User: The target is a DUF2922 domain-containing protein from Abiotrophia, possibly just one domain of it.

Target sequence: MTNLYYFEELPEEAQKMAVAFFQDQMRDDPVGYDLSQAEAEIMAGHYLLDVCGHPVLHISDHKKRTAPVALGRKS

Starting antibody Fv: VH: DVQLQESGPGLVKPSQSLSLTCTVTGYISRKHYSFNWIRQFPGNELEWMGYIDVDGDTYYNPSLKSRISITRDTSKNQFFLQLNPVTTEDTATYYCARENQFYLIFFYWGQGTLVTVSA VL: DIKMTQSPSLMSASPGEKVTMTCSASSSINGVYWYQQKPRSSPKPWIYLTPILASGVPARFSGSGSGTSYSLTISSMEAEDAATYYCQQAYSDSRTFGAGTKLEIK

A model of the two together, with the target as the first chain:
Amino acid sequence: MTNLYYFEELPEEAQKMAVAFFQDQMRDDPVGYDLSQAEAEIMAGHYLLDVCGHPVLHISDHKKRTAPVALGRKS
Amino acid sequence: DVQLQESGPGLVKPSQSLSLTCTVTGYISRKHYSFNWIRQFPGNELEWMGYIDVDGDTYYNPSLKSRISITRDTSKNQFFLQLNPVTTEDTATYYCARENQFYLIFFYWGQGTLVTVSA
Amino acid sequence: DIKMTQSPSLMSASPGEKVTMTCSASSSINGVYWYQQKPRSSPKPWIYLTPILASGVPARFSGSGSGTSYSLTISSMEAEDAATYYCQQAYSDSRTFGAGTKLEIK
């Protein structure tokens, strides 16, 4: 079971990685999209993220999962 | 660049089946993409019909669940809509669109194909 | 299923006027997506997750709101802004569009 975190629960280094994910991963998609720091934080706030700051699960989808998801700690 | 193009018959009789193809070019397969069918009625109202993701999992608008099937042929980068049976109320412009599941927005749309259902 | 209600259905504005249109959800959501559509064209992504402008969208556009109430604002109307604007939710497993607001230039 992978531990998942809200963006606000992550240490600063993982928060920076989450921001970079949305800024850099979208350049891989040819959407032509430039997120500011604040906009990337808004995007990251819609996800549960792993300890490294990579988005794993949209928060609305978490409520619909049948398997337990550990938030911030092992369940 | 990613391009989507709808194709299929423009005229279908009531009680028959509507079948459309979305052909995608310039596409790199990624787990976070889904391919959607969206239609626009003559009064300009938009209706999301459903999607298929790159794993082949489907989700349909509950209002269409008994009539809709979305499938794919990954070897040809094609996605298919089947709606059966149709009535004149299914007359609409049909679009295929790609959603990036991290942004949840339909950024790439086809040009649309008008399907008229009439006797 | 979350219903999206747009208001007004039709509006007009002169060049330079401030324009505001609204989008209401039947239950609380996390943000809305806006599309611009001109005649004989597919919808184009315009604003996503409430305040984020899509690439190439002029800075005179803005989005705001939370919960069940959202809006799109044009600070100063230009002729090229005449179009139909649709809001959309993706909070649930479904995607639901509003009926659209048609914006005309006077």

Expert: All structures and binding changes here are computed, not measured in the lab.

User: What does the first step, H:Y103F+L:D93G, do?

Expert: Predicted binding is unchanged, so the parent sequence stays. H: and L: mark the antibody's heavy and light chains, each numbered sequentially; target residues have no prefix. In CDR-H3, H:F103 gives up tyrosine's hydrogen bond to the F22 backbone but lies against F22, Q25, M26, L35 and M43. L:G93 removes a negative charge near D61. The mutations could be neutral or offset each other.

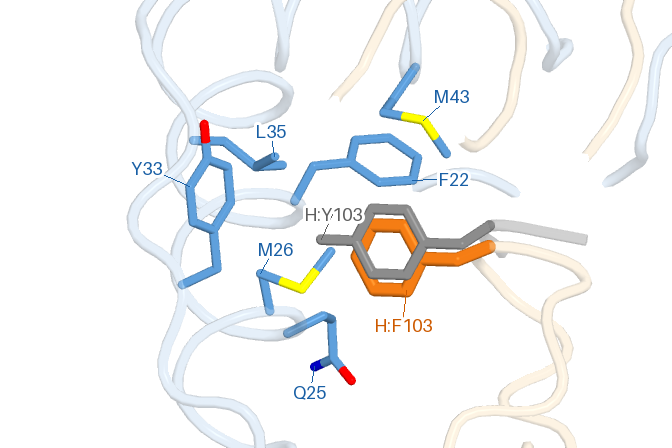
H:Y103F among F22, Q25, M26, Y33, L35 and M43, with the old side chain gray, the new one orange and target residues blue. Here and below, any dashes link polar atoms that lie close in one sampled model; a bond that most other predictions lack is treated as absent in the text.

User: How about H:L104S?

Expert: It is predicted to be tolerated, without gain, and is not kept. The CDR-H3 leucine rests against H58, but the serine variant cannot be placed reliably, so its contacts are unknown.

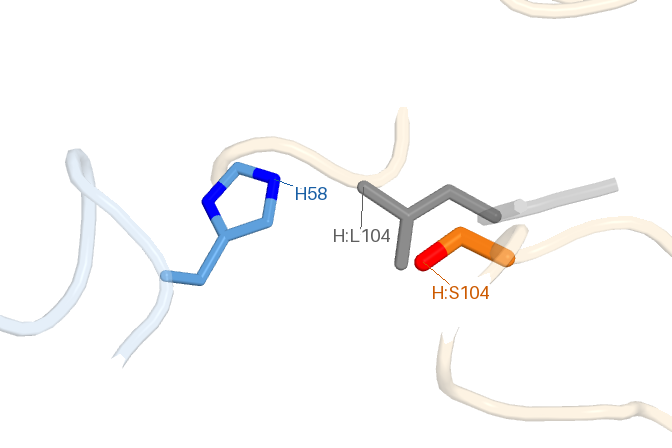
H:L104S beside H58.

User: And H:Y108F?

Expert: It performs like the parent sequence in silico. The tyrosine, ending CDR-H3, only grazes D29, P30 and V31, while phenylalanine settles against P30. The hydroxyl seems dispensable, but removing it offers no advantage.

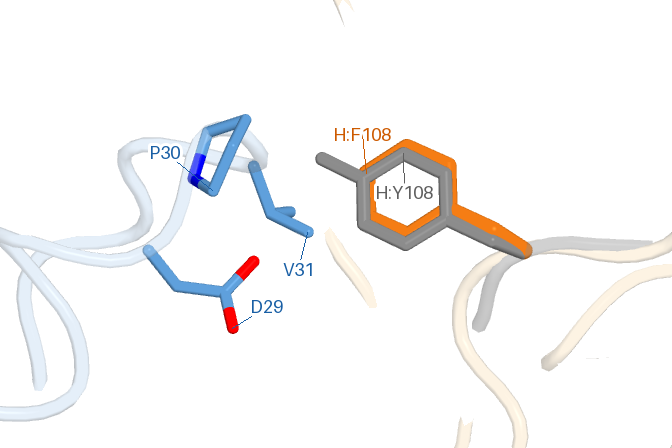
H:Y108F near D29, P30 and V31.

User: What happens with H:F102S?

Expert: It is predicted to bind worse. The CDR-H3 phenylalanine contacts F21, Y47 and P55, and its backbone hydrogen-bonds to Y47. The variant's pose is uncertain, but small, polar serine probably cannot cover this hydrophobic patch.

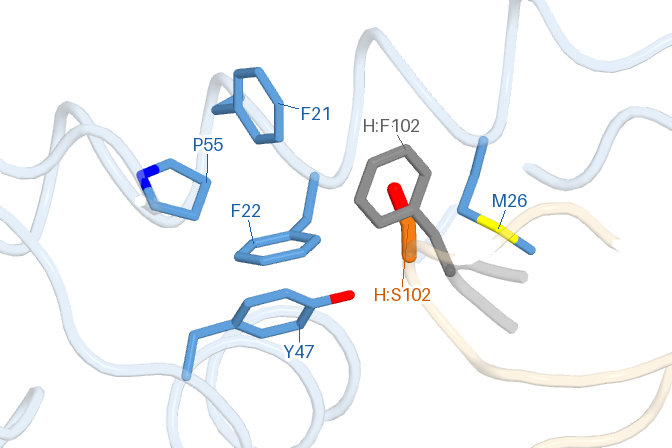
H:F102S with F21, F22, M26, Y47 and P55.

User: Next door, H:Q101R?

Expert: No change in binding is expected, and the glutamine stays. It bonds to Y47 through its backbone, which may leave the side chain free to vary, though the arginine variant has no dependable pose.

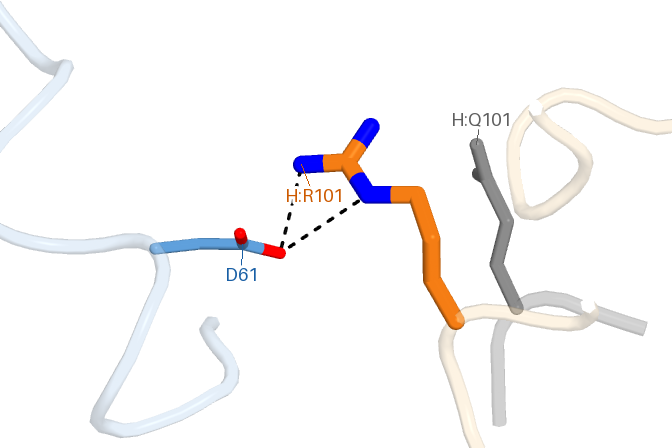
H:Q101R with D61.

User: What about H:Y108S?

Expert: This outperforms the parent sequence in silico and replaces it. Serine makes no stable target contact, but framework residue H:V2 now meets P30. Removing the ring, which phenylalanine retained, may let the target settle closer.

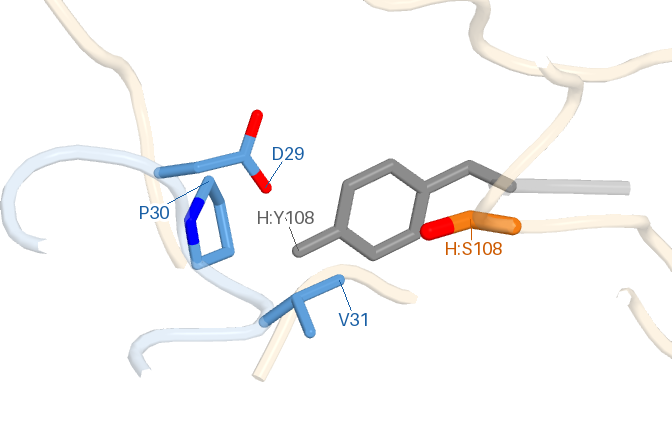
H:Y108S near D29, P30 and V31.

User: How does H:Y27N fare?

Expert: A weaker binder is expected. In the parent sequence, this CDR-H1 tyrosine leans on P30. Asparagine probably loses that favorable ring-to-proline contact, although the variant's pose is unsure.

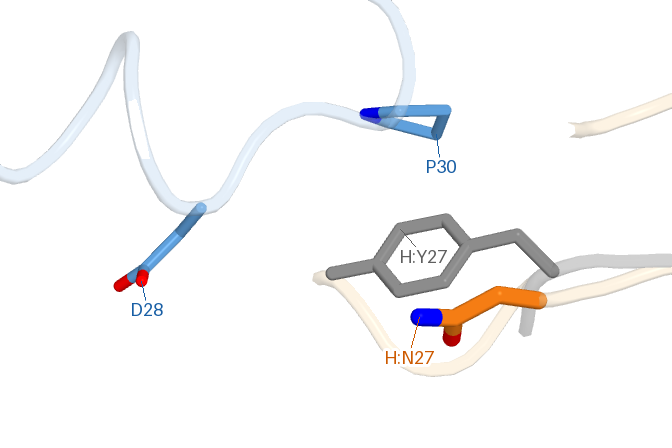
H:Y27N laid onto the earlier design's pose, with D28 and P30.

User: Take H:Y103H+L:S55W next.

Expert: The pair underperforms in silico. H:Y103 nestles among F22, M26, L35 and M43, and L:S55 in CDR-L2 touches Y33. Histidine may be too polar or tryptophan too bulky, but with both changed and no trustworthy pose, neither can be singled out.

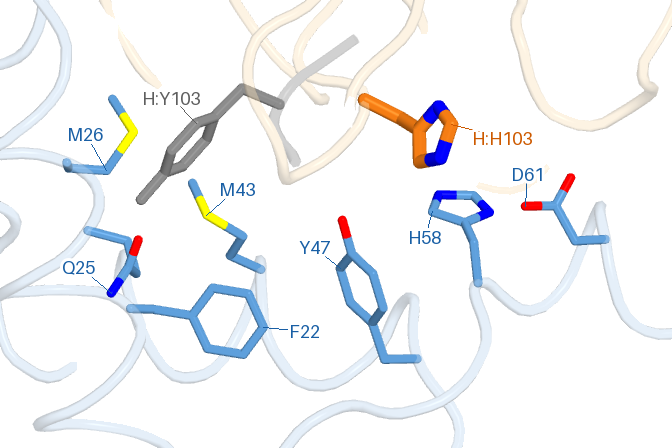
H:Y103H with F22, Q25, M26, M43, Y47, H58 and D61.

User: And H:L104R+L:S92N?

Expert: This step is predicted to be advantageous, and both mutations carry forward. Arginine keeps leucine's contact with H58, adding a hydrogen bond to S60 and a salt bridge with D61. Position L:92 in CDR-L3 makes no lasting target contact before or after. Arginine is the likelier contributor, though it is not tested alone.

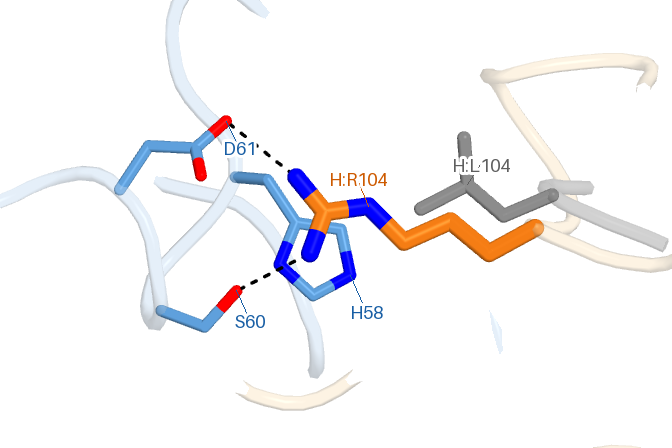
H:L104R with H58, S60 and D61.

User: What does H:Y103I do?

Expert: It is predicted to bind far worse. Isoleucine still touches Q25, M26 and M43, but loses F22, L35 and tyrosine's hydrogen bonds to the F22 and M26 backbones. Nearby, H:N100 switches from D29 to Q25. A shorter, branched side chain apparently cannot fill the ring's space.

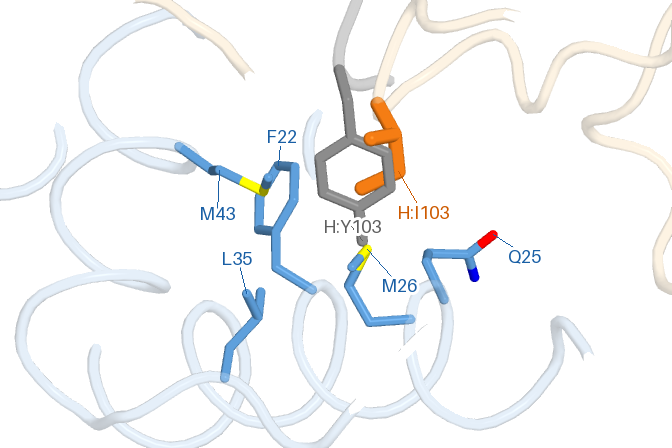
H:Y103I among F22, Q25, M26, L35 and M43.

User: How about L:L49D+L:S55R?

Expert: Together they are predicted to be severely damaging. In CDR-L2, L:L49 lies against M43 and H46, and L:S55 against Y33. Burying aspartate beside methionine could be costly, but the pose is unresolved and the arginine may also contribute.

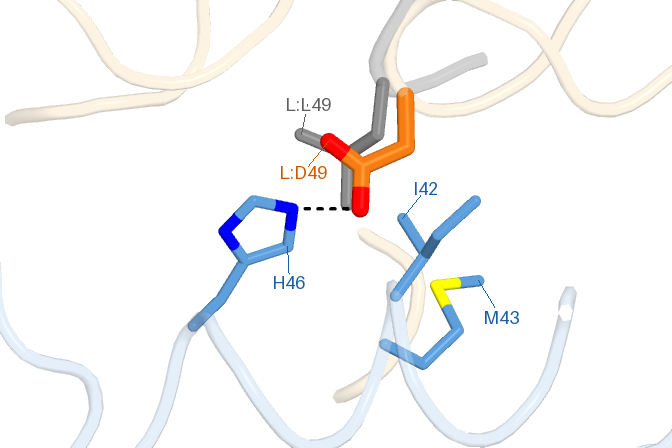
L:L49D with I42, M43 and H46.

User: And H:R30G?

Expert: It underperforms the parent sequence in silico. This CDR-H1 arginine forms a salt bridge with D28, whereas glycine makes no consistent contact. Losing the charge pair is the likely cause, perhaps along with a looser loop.

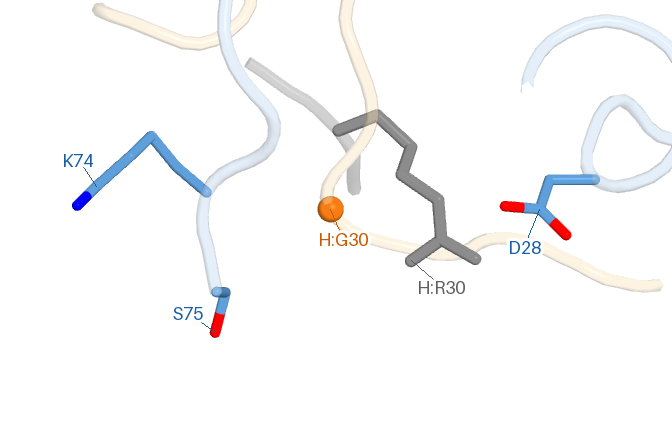
H:R30G with D28, K74 and S75.

User: What about H:Y103F alone?

Expert: It is expected to be a stronger binder and becomes the parent sequence. The ring keeps F22, Q25, M26, L35 and M43 despite losing its hydrogen bonds, suggesting that hydrophobic fit matters more than the hydroxyl. Elsewhere, L:N30 gains a backbone bond to H46 and L:Y91 engages H62, while H:R104 releases S60. The first step included L:D93G and used a different parent sequence; either could explain its flat result.

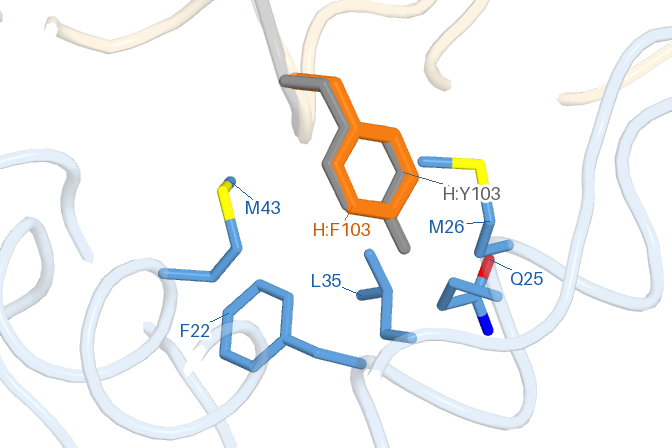
H:Y103F among F22, Q25, M26, L35 and M43.

User: Then H:F103V?

Expert: Much weaker binding is predicted. No reliable pose emerges, but valine probably leaves much of phenylalanine's pocket empty. As with isoleucine, being hydrophobic seems insufficient without the ring's size and shape.

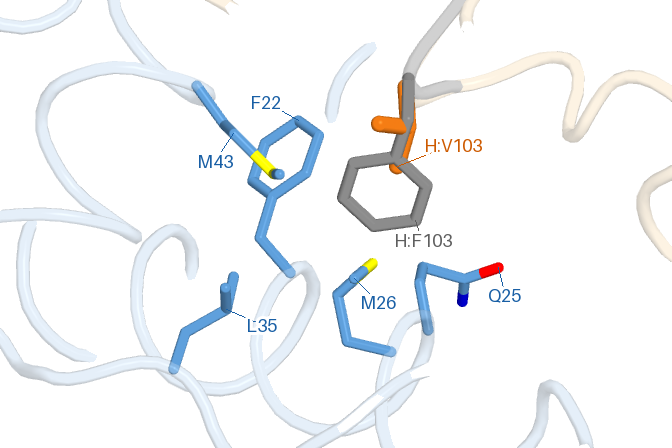
H:F103V among F22, Q25, M26, L35 and M43.

User: How does H:Y33H do?

Expert: Predicted binding holds level, so it is not adopted. The CDR-H1 tyrosine just brushes D28, D29 and P30. Histidine hydrogen-bonds to D29, while L:Y91 loses its bond to H62. An added hydrogen bond need not bring a net gain.

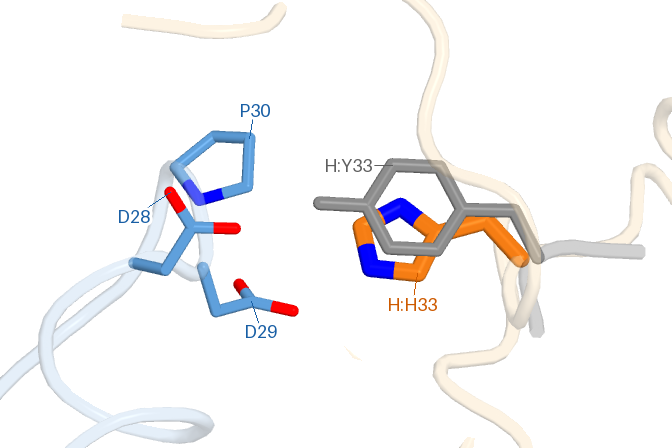
H:Y33H near D28, D29 and P30.

User: And L:I52P+L:L53V?

Expert: The pair underperforms badly in silico. L:I52 in CDR-L2 covers E39, I42 and M43, whereas proline scarcely reaches E39. L:V53 preserves the backbone bond to Y33, but the L:Y48 bond to Y33, the L:L49 contact with H46 and the H:R30 salt bridge disappear. Proline is the more plausible cause, though the mutations are not separated.

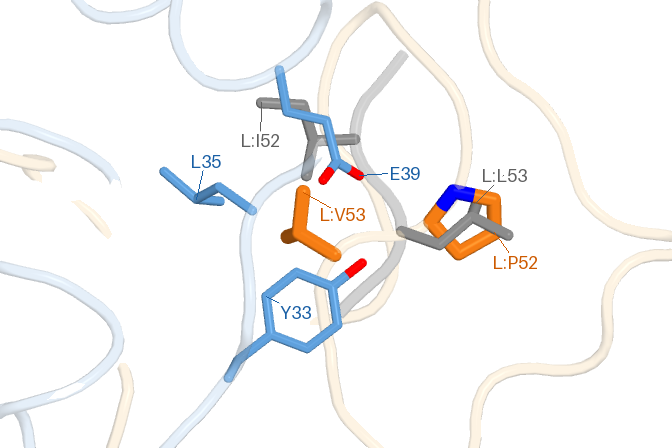
L:I52P+L:L53V with Y33, L35 and E39, the old binder laid onto the new pose.

User: What does H:F102W do?

Expert: It is predicted to bind better and is kept. In this parent sequence, phenylalanine touches F21 and Q25. Tryptophan also reaches F22, Y47 and P55, hydrogen-bonds to Q25 and retains the backbone bond to Y47. H:R104 and L:Y91 bond to S60, while the H62 contacts fade. The larger ring seems to cover the patch more fully.

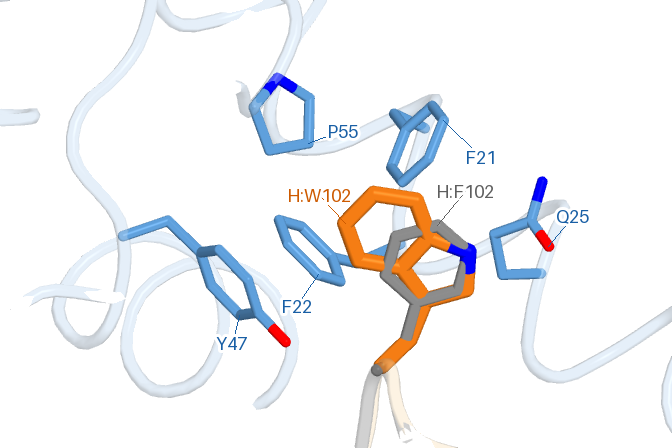
H:F102W among F21, F22, Q25, Y47 and P55.

User: Which design comes out best overall?

Expert: The one carrying H:F102W+H:Y103F+H:L104R+H:Y108S+L:S92N. It is predicted to bind far better than the start, with a confidently modelled interface.

Final sequence: VH: DVQLQESGPGLVKPSQSLSLTCTVTGYISRKHYSFNWIRQFPGNELEWMGYIDVDGDTYYNPSLKSRISITRDTSKNQFFLQLNPVTTEDTATYYCARENQWFRIFFSWGQGTLVTVSA VL: DIKMTQSPSLMSASPGEKVTMTCSASSSINGVYWYQQKPRSSPKPWIYLTPILASGVPARFSGSGSGTSYSLTISSMEAEDAATYYCQQAYNDSRTFGAGTKLEIK

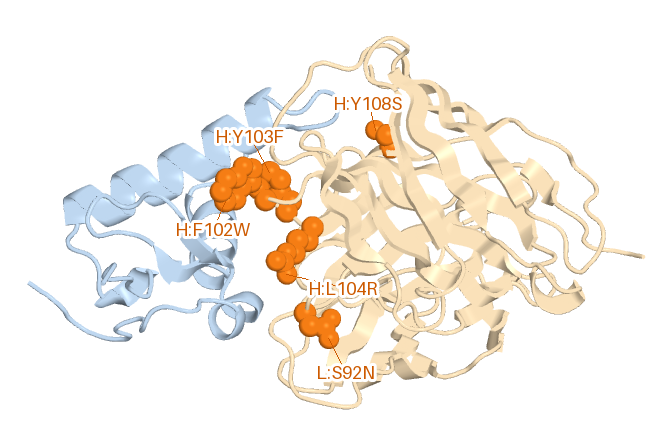
The final complex, with the target pale blue, the binder pale orange and side chains that differ from the start as orange spheres.

User: So what does this target want from a binder?

Expert: The predictions favor large aromatic rings in CDR-H3: tryptophan at H:102 against F21, F22, Y47 and P55, and phenylalanine at H:103 among F22, M26, L35 and M43. Around them, they favor positive charges facing the target's aspartates, with H:R30 at D28 and probably H:R104 at D61. H:R98 also pairs with D29, but is untested.

Near P30, the preference is to keep the ring at H:27 and use a small residue at H:108. Hydrophobic L:L49 and L:I52 appear to suit the helix bearing M43, although that evidence comes from paired mutations.

The predictions argue against shrinking H:102, placing branched aliphatic residues at H:103 or removing the arginine at H:30, and, less certainly, against introducing charges or proline into CDR-L2.